Client: The target is an SMI1/KNR4 family protein from Nocardia.

Target sequence: MSYDQILLPSGVARTPAEVDAYLTAQEGQPEAGIVAEIAAELERRDGELPEADSFLSSTPLGGKDNGATLVVSTPYDAIGHVRALLFELATPRGYAVYDPQLTWLADPAGHIPATVTHGGAGEFPYVTRELLDLWLPALADPGPYLIVERGDQRYVQTYRHPDGRYTLEYRDGSPDRHFATSVDDAATVADLIWAWTTEDRADFDALDWERLEL

Starting minibinder sequence: MPSPEEIKREFAEKVRKIKEENPGYASSRLLNMVQQSPEIIQSVVEKLKGYPVGEKLSIIQELKKIAKEEIAK

Modelled complex:
Amino acid sequence: MSYDQILLPSGVARTPAEVDAYLTAQEGQPEAGIVAEIAAELERRDGELPEADSFLSSTPLGGKDNGATLVVSTPYDAIGHVRALLFELATPRGYAVYDPQLTWLADPAGHIPATVTHGGAGEFPYVTRELLDLWLPALADPGPYLIVERGDQRYVQTYRHPDGRYTLEYRDGSPDRHFATSVDDAATVADLIWAWTTEDRADFDALDWERLEL
Amino acid sequence: MPSPEEIKREFAEKVRKIKEENPGYASSRLLNMVQQSPEIIQSVVEKLKGYPVGEKLSIIQELKKIAKEEIAK
């Protein structure tokens, strides 16, 4: 059994259906130079490992006529490792990362570097407004939370309760400066987390924050 | 309900076990195995039952640090 992650250019798709259409349109097209570069680097790093430690389930990755797209198949125990490599290689090259199993699309347009922890999907190296809009309304057990970290002891986090309300918290540099509030809906949480992330914080700072002793 | 220190100690033991069982794996691959482990996820969910949300999330943040530290050893 393998897990597929897909690279495609920023801006060519916004939905899973649009990704599928783009992949179909790229079948048979000559391999793009960017795809060849990414594939070669992934293969090089995989080749530095003993076969038992390989993170690629299907090789070769490069030399295929799939145009501007790359499908990277991985063992289940390597998903997060490969995801980190894909973002490292894709983001500087203007490429998006798509997960068809969990149906998230991370397009680097408008991204802000951050360590993002999604309780169900794992760890991500940036945040976009589109990812917040996608994830926040769907947060559910066993990991109904999202954490956006922009530095040591500098983060905003949210927890979605079964009734659809959110606890929203932030830490401002130390455990002594940890604050919480309640928010009624996902759209408001997205606005607030984005405001915190972009440091456009007037509406964020105006909330009725309660300092927590943790 | 177990103390935060007990939760952290038991989690660290599970991380060490994964590392010991998979010699030669890169640190990021070991982290993925910890993060994706159904056994570890369910154990953490159960042990955090009854904690206030802020404390749950604080402990989860500490567990992330512990996993990275244990793997780096």

Consultant: All structures and binding changes here are computed predictions, not measurements.

Client: The first candidate is Y25L. The binder's Tyr25, in a loop, rests against target Asp53 and hydrogen-bonds to Asp77. What happens?

Consultant: The mutation is predicted to destabilize the complex severely, and no reliable bound arrangement emerges. Leucine cannot supply the side-chain hydrogen bond, which this version of the binder may depend on. The parent sequence stays unchanged.

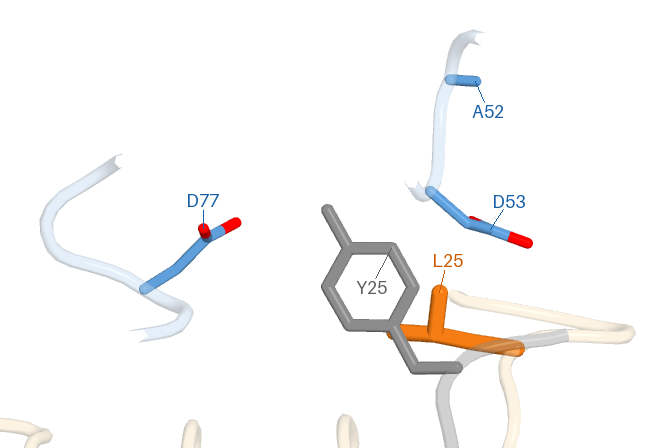
Y25L is shown near target Ala52, Asp53 and Asp77, with the old side chain gray, the new one orange and target residues blue. Throughout, dashed lines are the polar contacts of just the one model drawn; the description keeps to bonds found in a majority of the models.

Client: What about N32G? In the binder's second helix, Asn32 touches target Ile79 and Gly80 and hydrogen-bonds to the backbone of Asp77 and Gly80.

Consultant: This is predicted to boost binding greatly, so Gly32 enters the parent sequence. Glycine only grazes target Gly80, and the contacts alone don't explain the gain. Perhaps removing the side chain relieves crowding against the target's backbone.

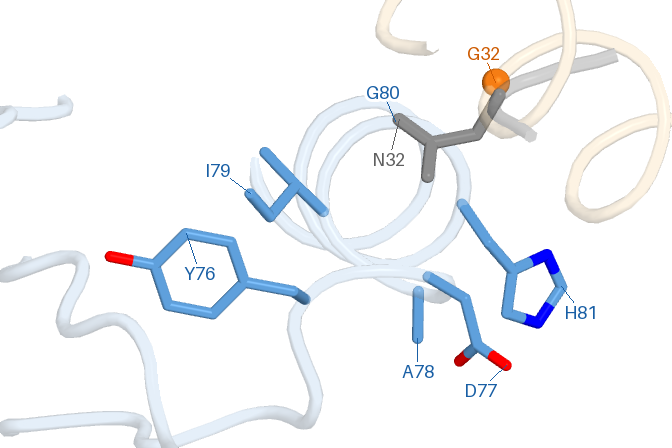
N32G is shown beside target residues Tyr76 through His81.

Client: And Q61M? Gln61, in the binder's fourth helix, lies against target Ile147 and Tyr155 and hydrogen-bonds to Gln157.

Consultant: Methionine is predicted to diminish binding, so glutamine stays. The new side chain still meets target Ile147 and Tyr155 but loses the hydrogen bond, suggesting that the polar tip matters. Binder Lys64 also switches its salt bridge from target Glu149 to Glu123.

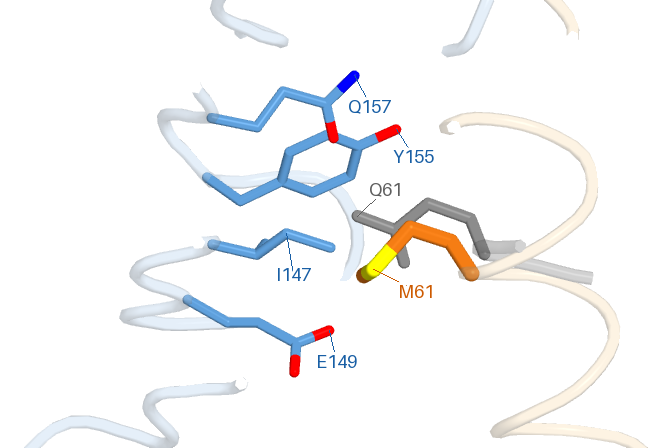
Q61M appears with target Ile147, Glu149, Tyr155 and Gln157.

Client: How does S58E fare? Ser58, in the same binder helix, has no lasting contact with the target.

Consultant: It is predicted to stabilize the complex and is carried forward. Glu58 forms a salt bridge with target Arg171 and leans on Leu214. The longer, negative side chain probably reaches a positive partner that serine cannot.

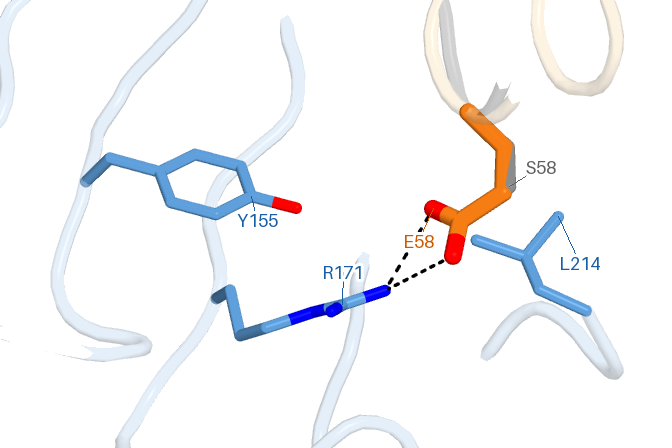
S58E appears with target Tyr155, Arg171 and Leu214.

Client: What does Q61M do with Glu58 present? Binder Gln61 still touches target Ile147 and Tyr155 and bonds to Gln157.

Consultant: Again it is predicted to diminish binding and is left out. Met61 contacts target Ile147, Glu149 and Tyr155, while binder Val53 loses touch with target His161. Methionine's packing apparently cannot replace the amide's hydrogen bond.

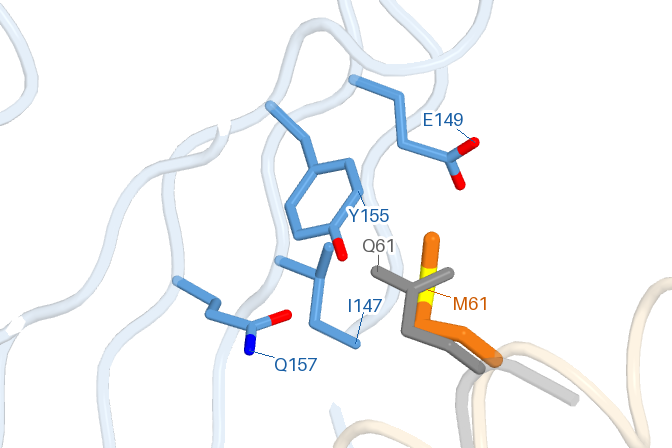
Q61M is drawn among target Ile147, Glu149, Tyr155 and Gln157.

Client: M33K replaces a methionine in the binder's second helix that sits against target Asp77. What follows?

Consultant: This candidate is predicted to destabilize the complex sharply, so Met33 remains. Lysine makes a salt bridge with target Asp77, but hydrogen bonds from binder Tyr25 to that aspartate and from binder Gln35 to target Glu123 disappear. The added charge may disrupt an existing polar network.

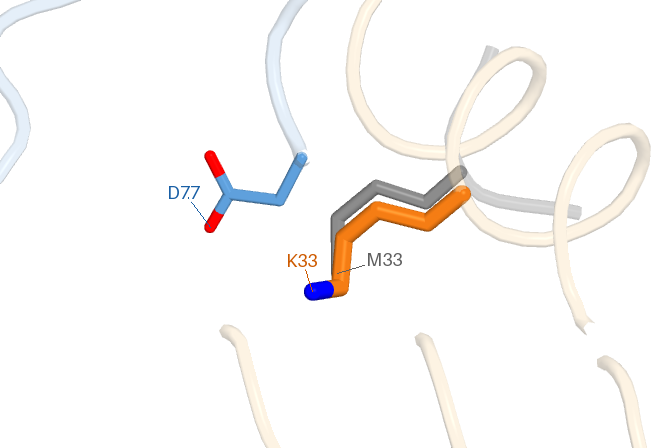
M33K is shown next to target Asp77.

Client: What about L57Q? Leu57, in the binder's fourth helix, nestles against target Tyr145, Gln157 and Tyr159.

Consultant: Glutamine is predicted to diminish binding drastically, and leucine is retained. The variant cannot be placed on the target with confidence. A polar amide is probably a poor match for the aromatic surface of these target strands.

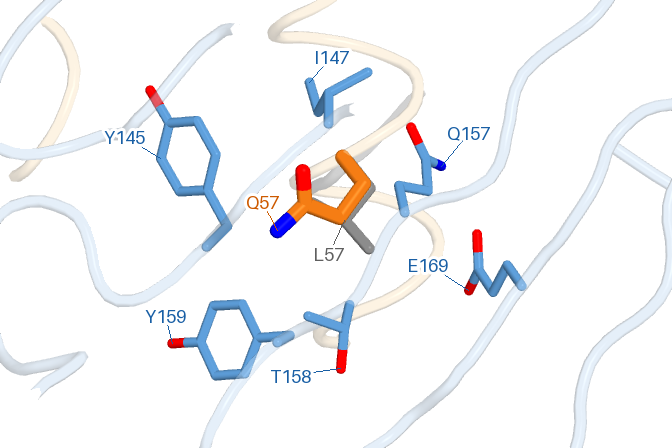
L57Q is overlaid on the parent's pose, near target Tyr145, Gln157 and Tyr159.

Client: And S28L? In the binder's second helix, Ser28 hydrogen-bonds to target His81.

Consultant: Predicted binding is essentially unchanged, so the parent sequence stands. The binder shifts, with Leu28 touching target Asp53, Ala78 and His81 and bonding through its backbone to Asp53. Binder Tyr25 loses its hold on target Asp53 and Asp77, so gains and losses may cancel.

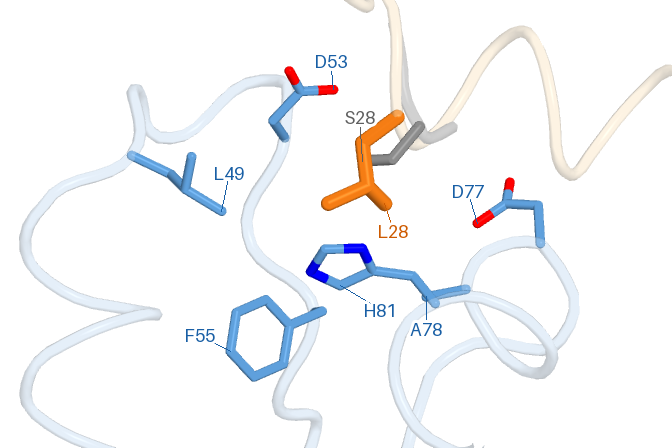
S28L is shown near target Asp53, Ala78 and His81, with the old binder overlaid on the new pose.

Client: How about Q35I, where binder Gln35, also in the second helix, hydrogen-bonds to target Glu123?

Consultant: The mutation is predicted to destabilize the complex greatly and is not kept. Isoleucine scarcely reaches target Glu123, and binder Ile41, Val53 and Glu58 lose packing contacts. Although polar contacts form elsewhere, the missing bond and looser packing probably outweigh them.

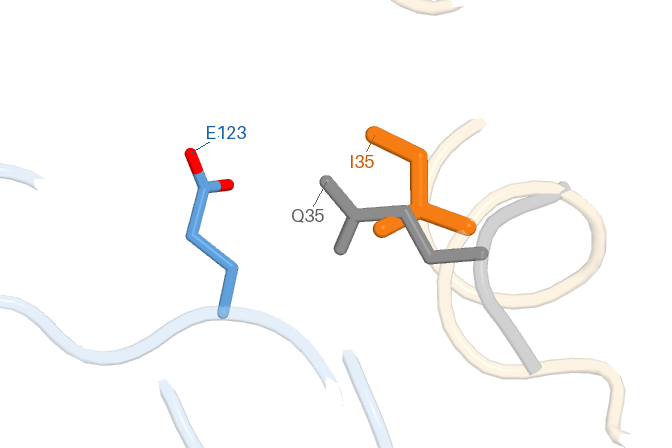
Q35I is drawn beside target Glu123.

Client: S28F also replaces the binder serine that bonds to target His81. What is the prediction?

Consultant: Phenylalanine is predicted to boost binding and joins the parent sequence. Its ring settles against target Leu49, Phe55 and His81. The binder shifts, so that its Ala26 backbone bonds to target Asp53 while its Tyr25 gives up the bond to target Asp77. An aromatic ring seems to fill this largely nonpolar patch better than leucine does.

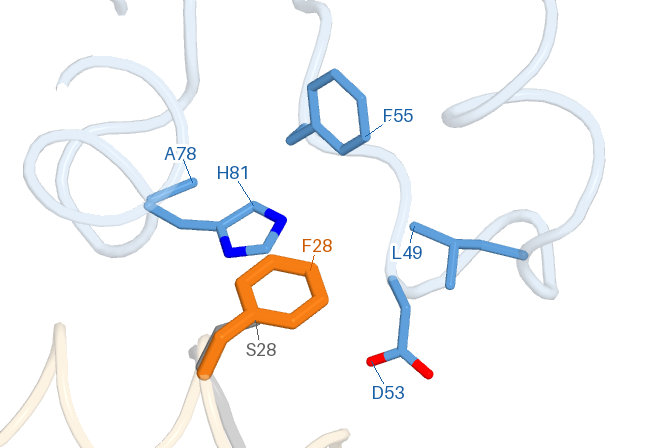
S28F is shown near target Leu49, Phe55 and His81, with the old binder overlaid on the new pose.

Client: What about V45A? Val45, in the binder's third helix, rests on target Pro142.

Consultant: The complex is predicted to be about as stable as before, and valine stays. Alanine only brushes the proline, suggesting that this contact contributes little.

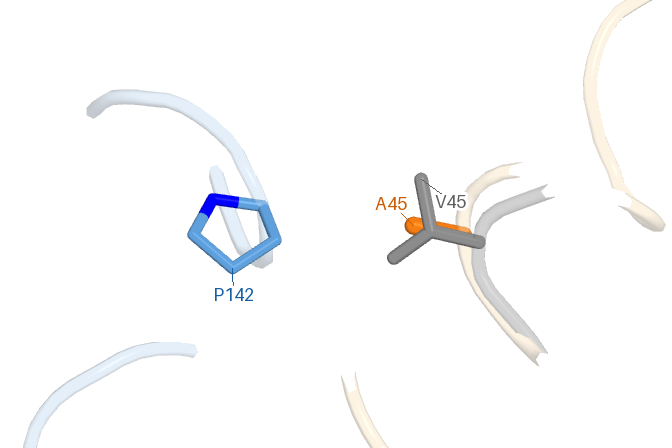
V45A appears beside target Pro142.

Client: And F28R, replacing the binder ring that meets target Leu49, Phe55 and His81?

Consultant: That is predicted to diminish binding steeply, so Phe28 is retained. Arginine touches target His81 and Ala84 and forms a salt bridge with Glu88, but lies near the target's positive Arg45. Repulsion and the loss of aromatic packing likely outweigh the new pairing.

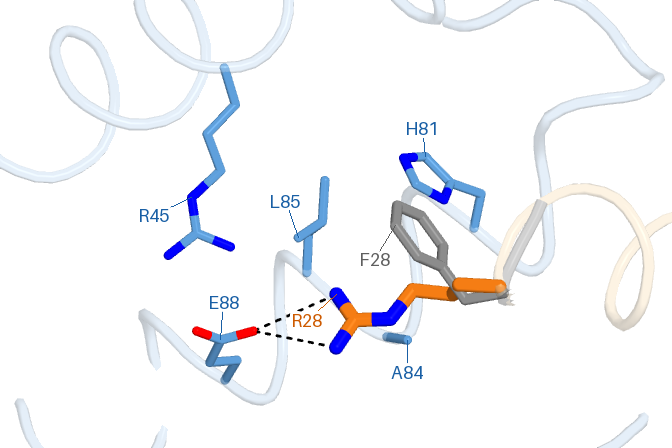
F28R is shown near target Arg45, His81, Ala84 and Glu88, with the old binder overlaid on the new pose.

Client: S37N changes a binder loop residue with no persistent target contact. How does it compare?

Consultant: It is predicted to leave binding much the same and is not adopted. Asparagine finds no regular partner either, which probably explains the indifference.

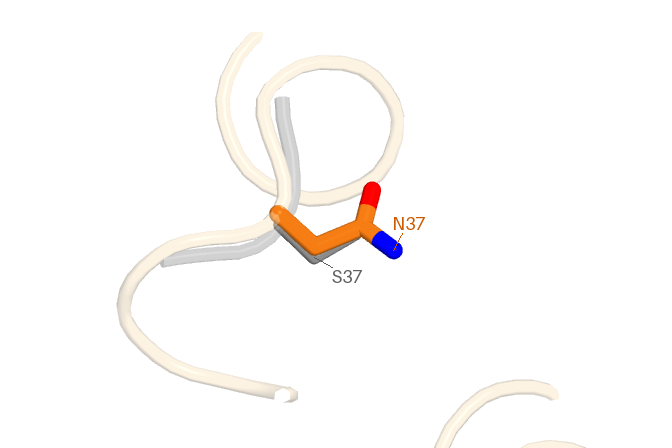
S37N is shown with no target residue near enough to draw.

Client: What does Y25L do in the current parent sequence, where binder Tyr25 only skims target Ala52 and Asp53?

Consultant: This time the predicted stability hardly moves, and tyrosine stays. Leucine lightly touches target Ala52, Asp53 and Asp77. Tyr25 has already lost its hydrogen bond in the shift accompanying Phe28, which may be why a previously damaging mutation is now tolerated.

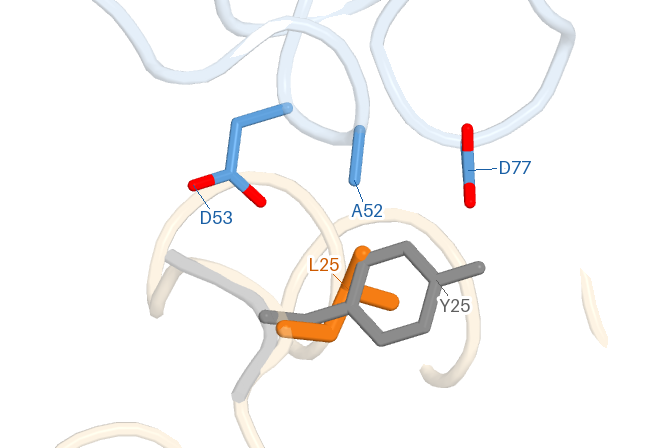
Y25L appears with target Ala52, Asp53 and Asp77.

Client: How about F28Y, at the binder position lying against target Leu49, Phe55 and His81?

Consultant: Binding is predicted to stay about level, so the parent sequence is kept. Tyr28 contacts target Phe55, Ala78 and His81 and hydrogen-bonds to the backbone of Asp53, Ser54 and Phe55. Binder Arg29 loses its bond to target Ser54, and binder Met33 its contact with target Asp77, possibly offsetting those gains.

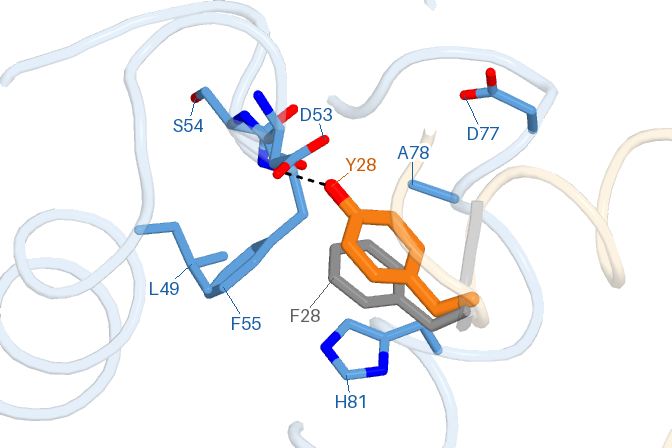
F28Y is drawn among target Leu49, Asp53, Ser54, Phe55, Ala78 and His81.

Client: Which candidate ranks best overall?

Consultant: The one carrying N32G, S58E and S28F, which together are predicted to stabilize the complex greatly relative to the start.

Its sequence is: MPSPEEIKREFAEKVRKIKEENPGYASFRLLGMVQQSPEIIQSVVEKLKGYPVGEKLEIIQELKKIAKEEIAK

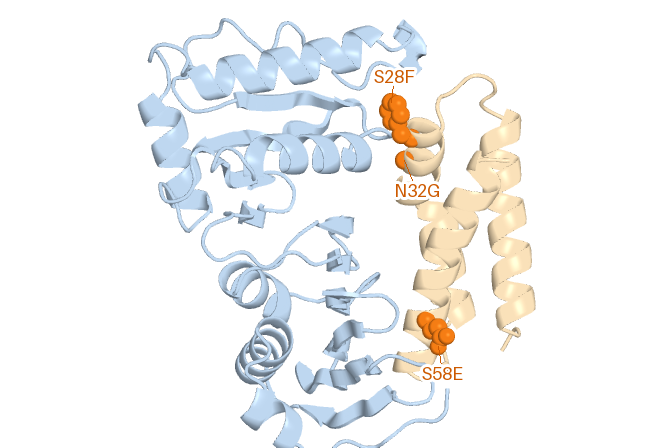
The whole final complex is shown with the target pale blue, the binder pale orange and side chains that differ from the start as orange spheres.

Client: What does this target want from a binder?

Consultant: On the binder's second helix, the predictions favor an aromatic ring at 28 against target Phe55 and His81, and glycine over asparagine at 32. They also favor keeping Met33 and Gln35, though both are varied only before Phe28 shifts the pose. Binder Arg29, never varied, pairs with target Asp77.

On the binder's fourth helix, they favor nonpolar leucine at 57 against target Tyr145, a negative charge at 58 facing target Arg171, and polar glutamine at 61. Binder positions 37 and 45 tolerate the mutations tried, as does 25 once Phe28 is present.

The predictions argue against positive side chains at binder positions 28 and 33, even though each gains a salt bridge. They also disfavor a polar replacement for Leu57 and nonpolar replacements for Gln35 or Gln61.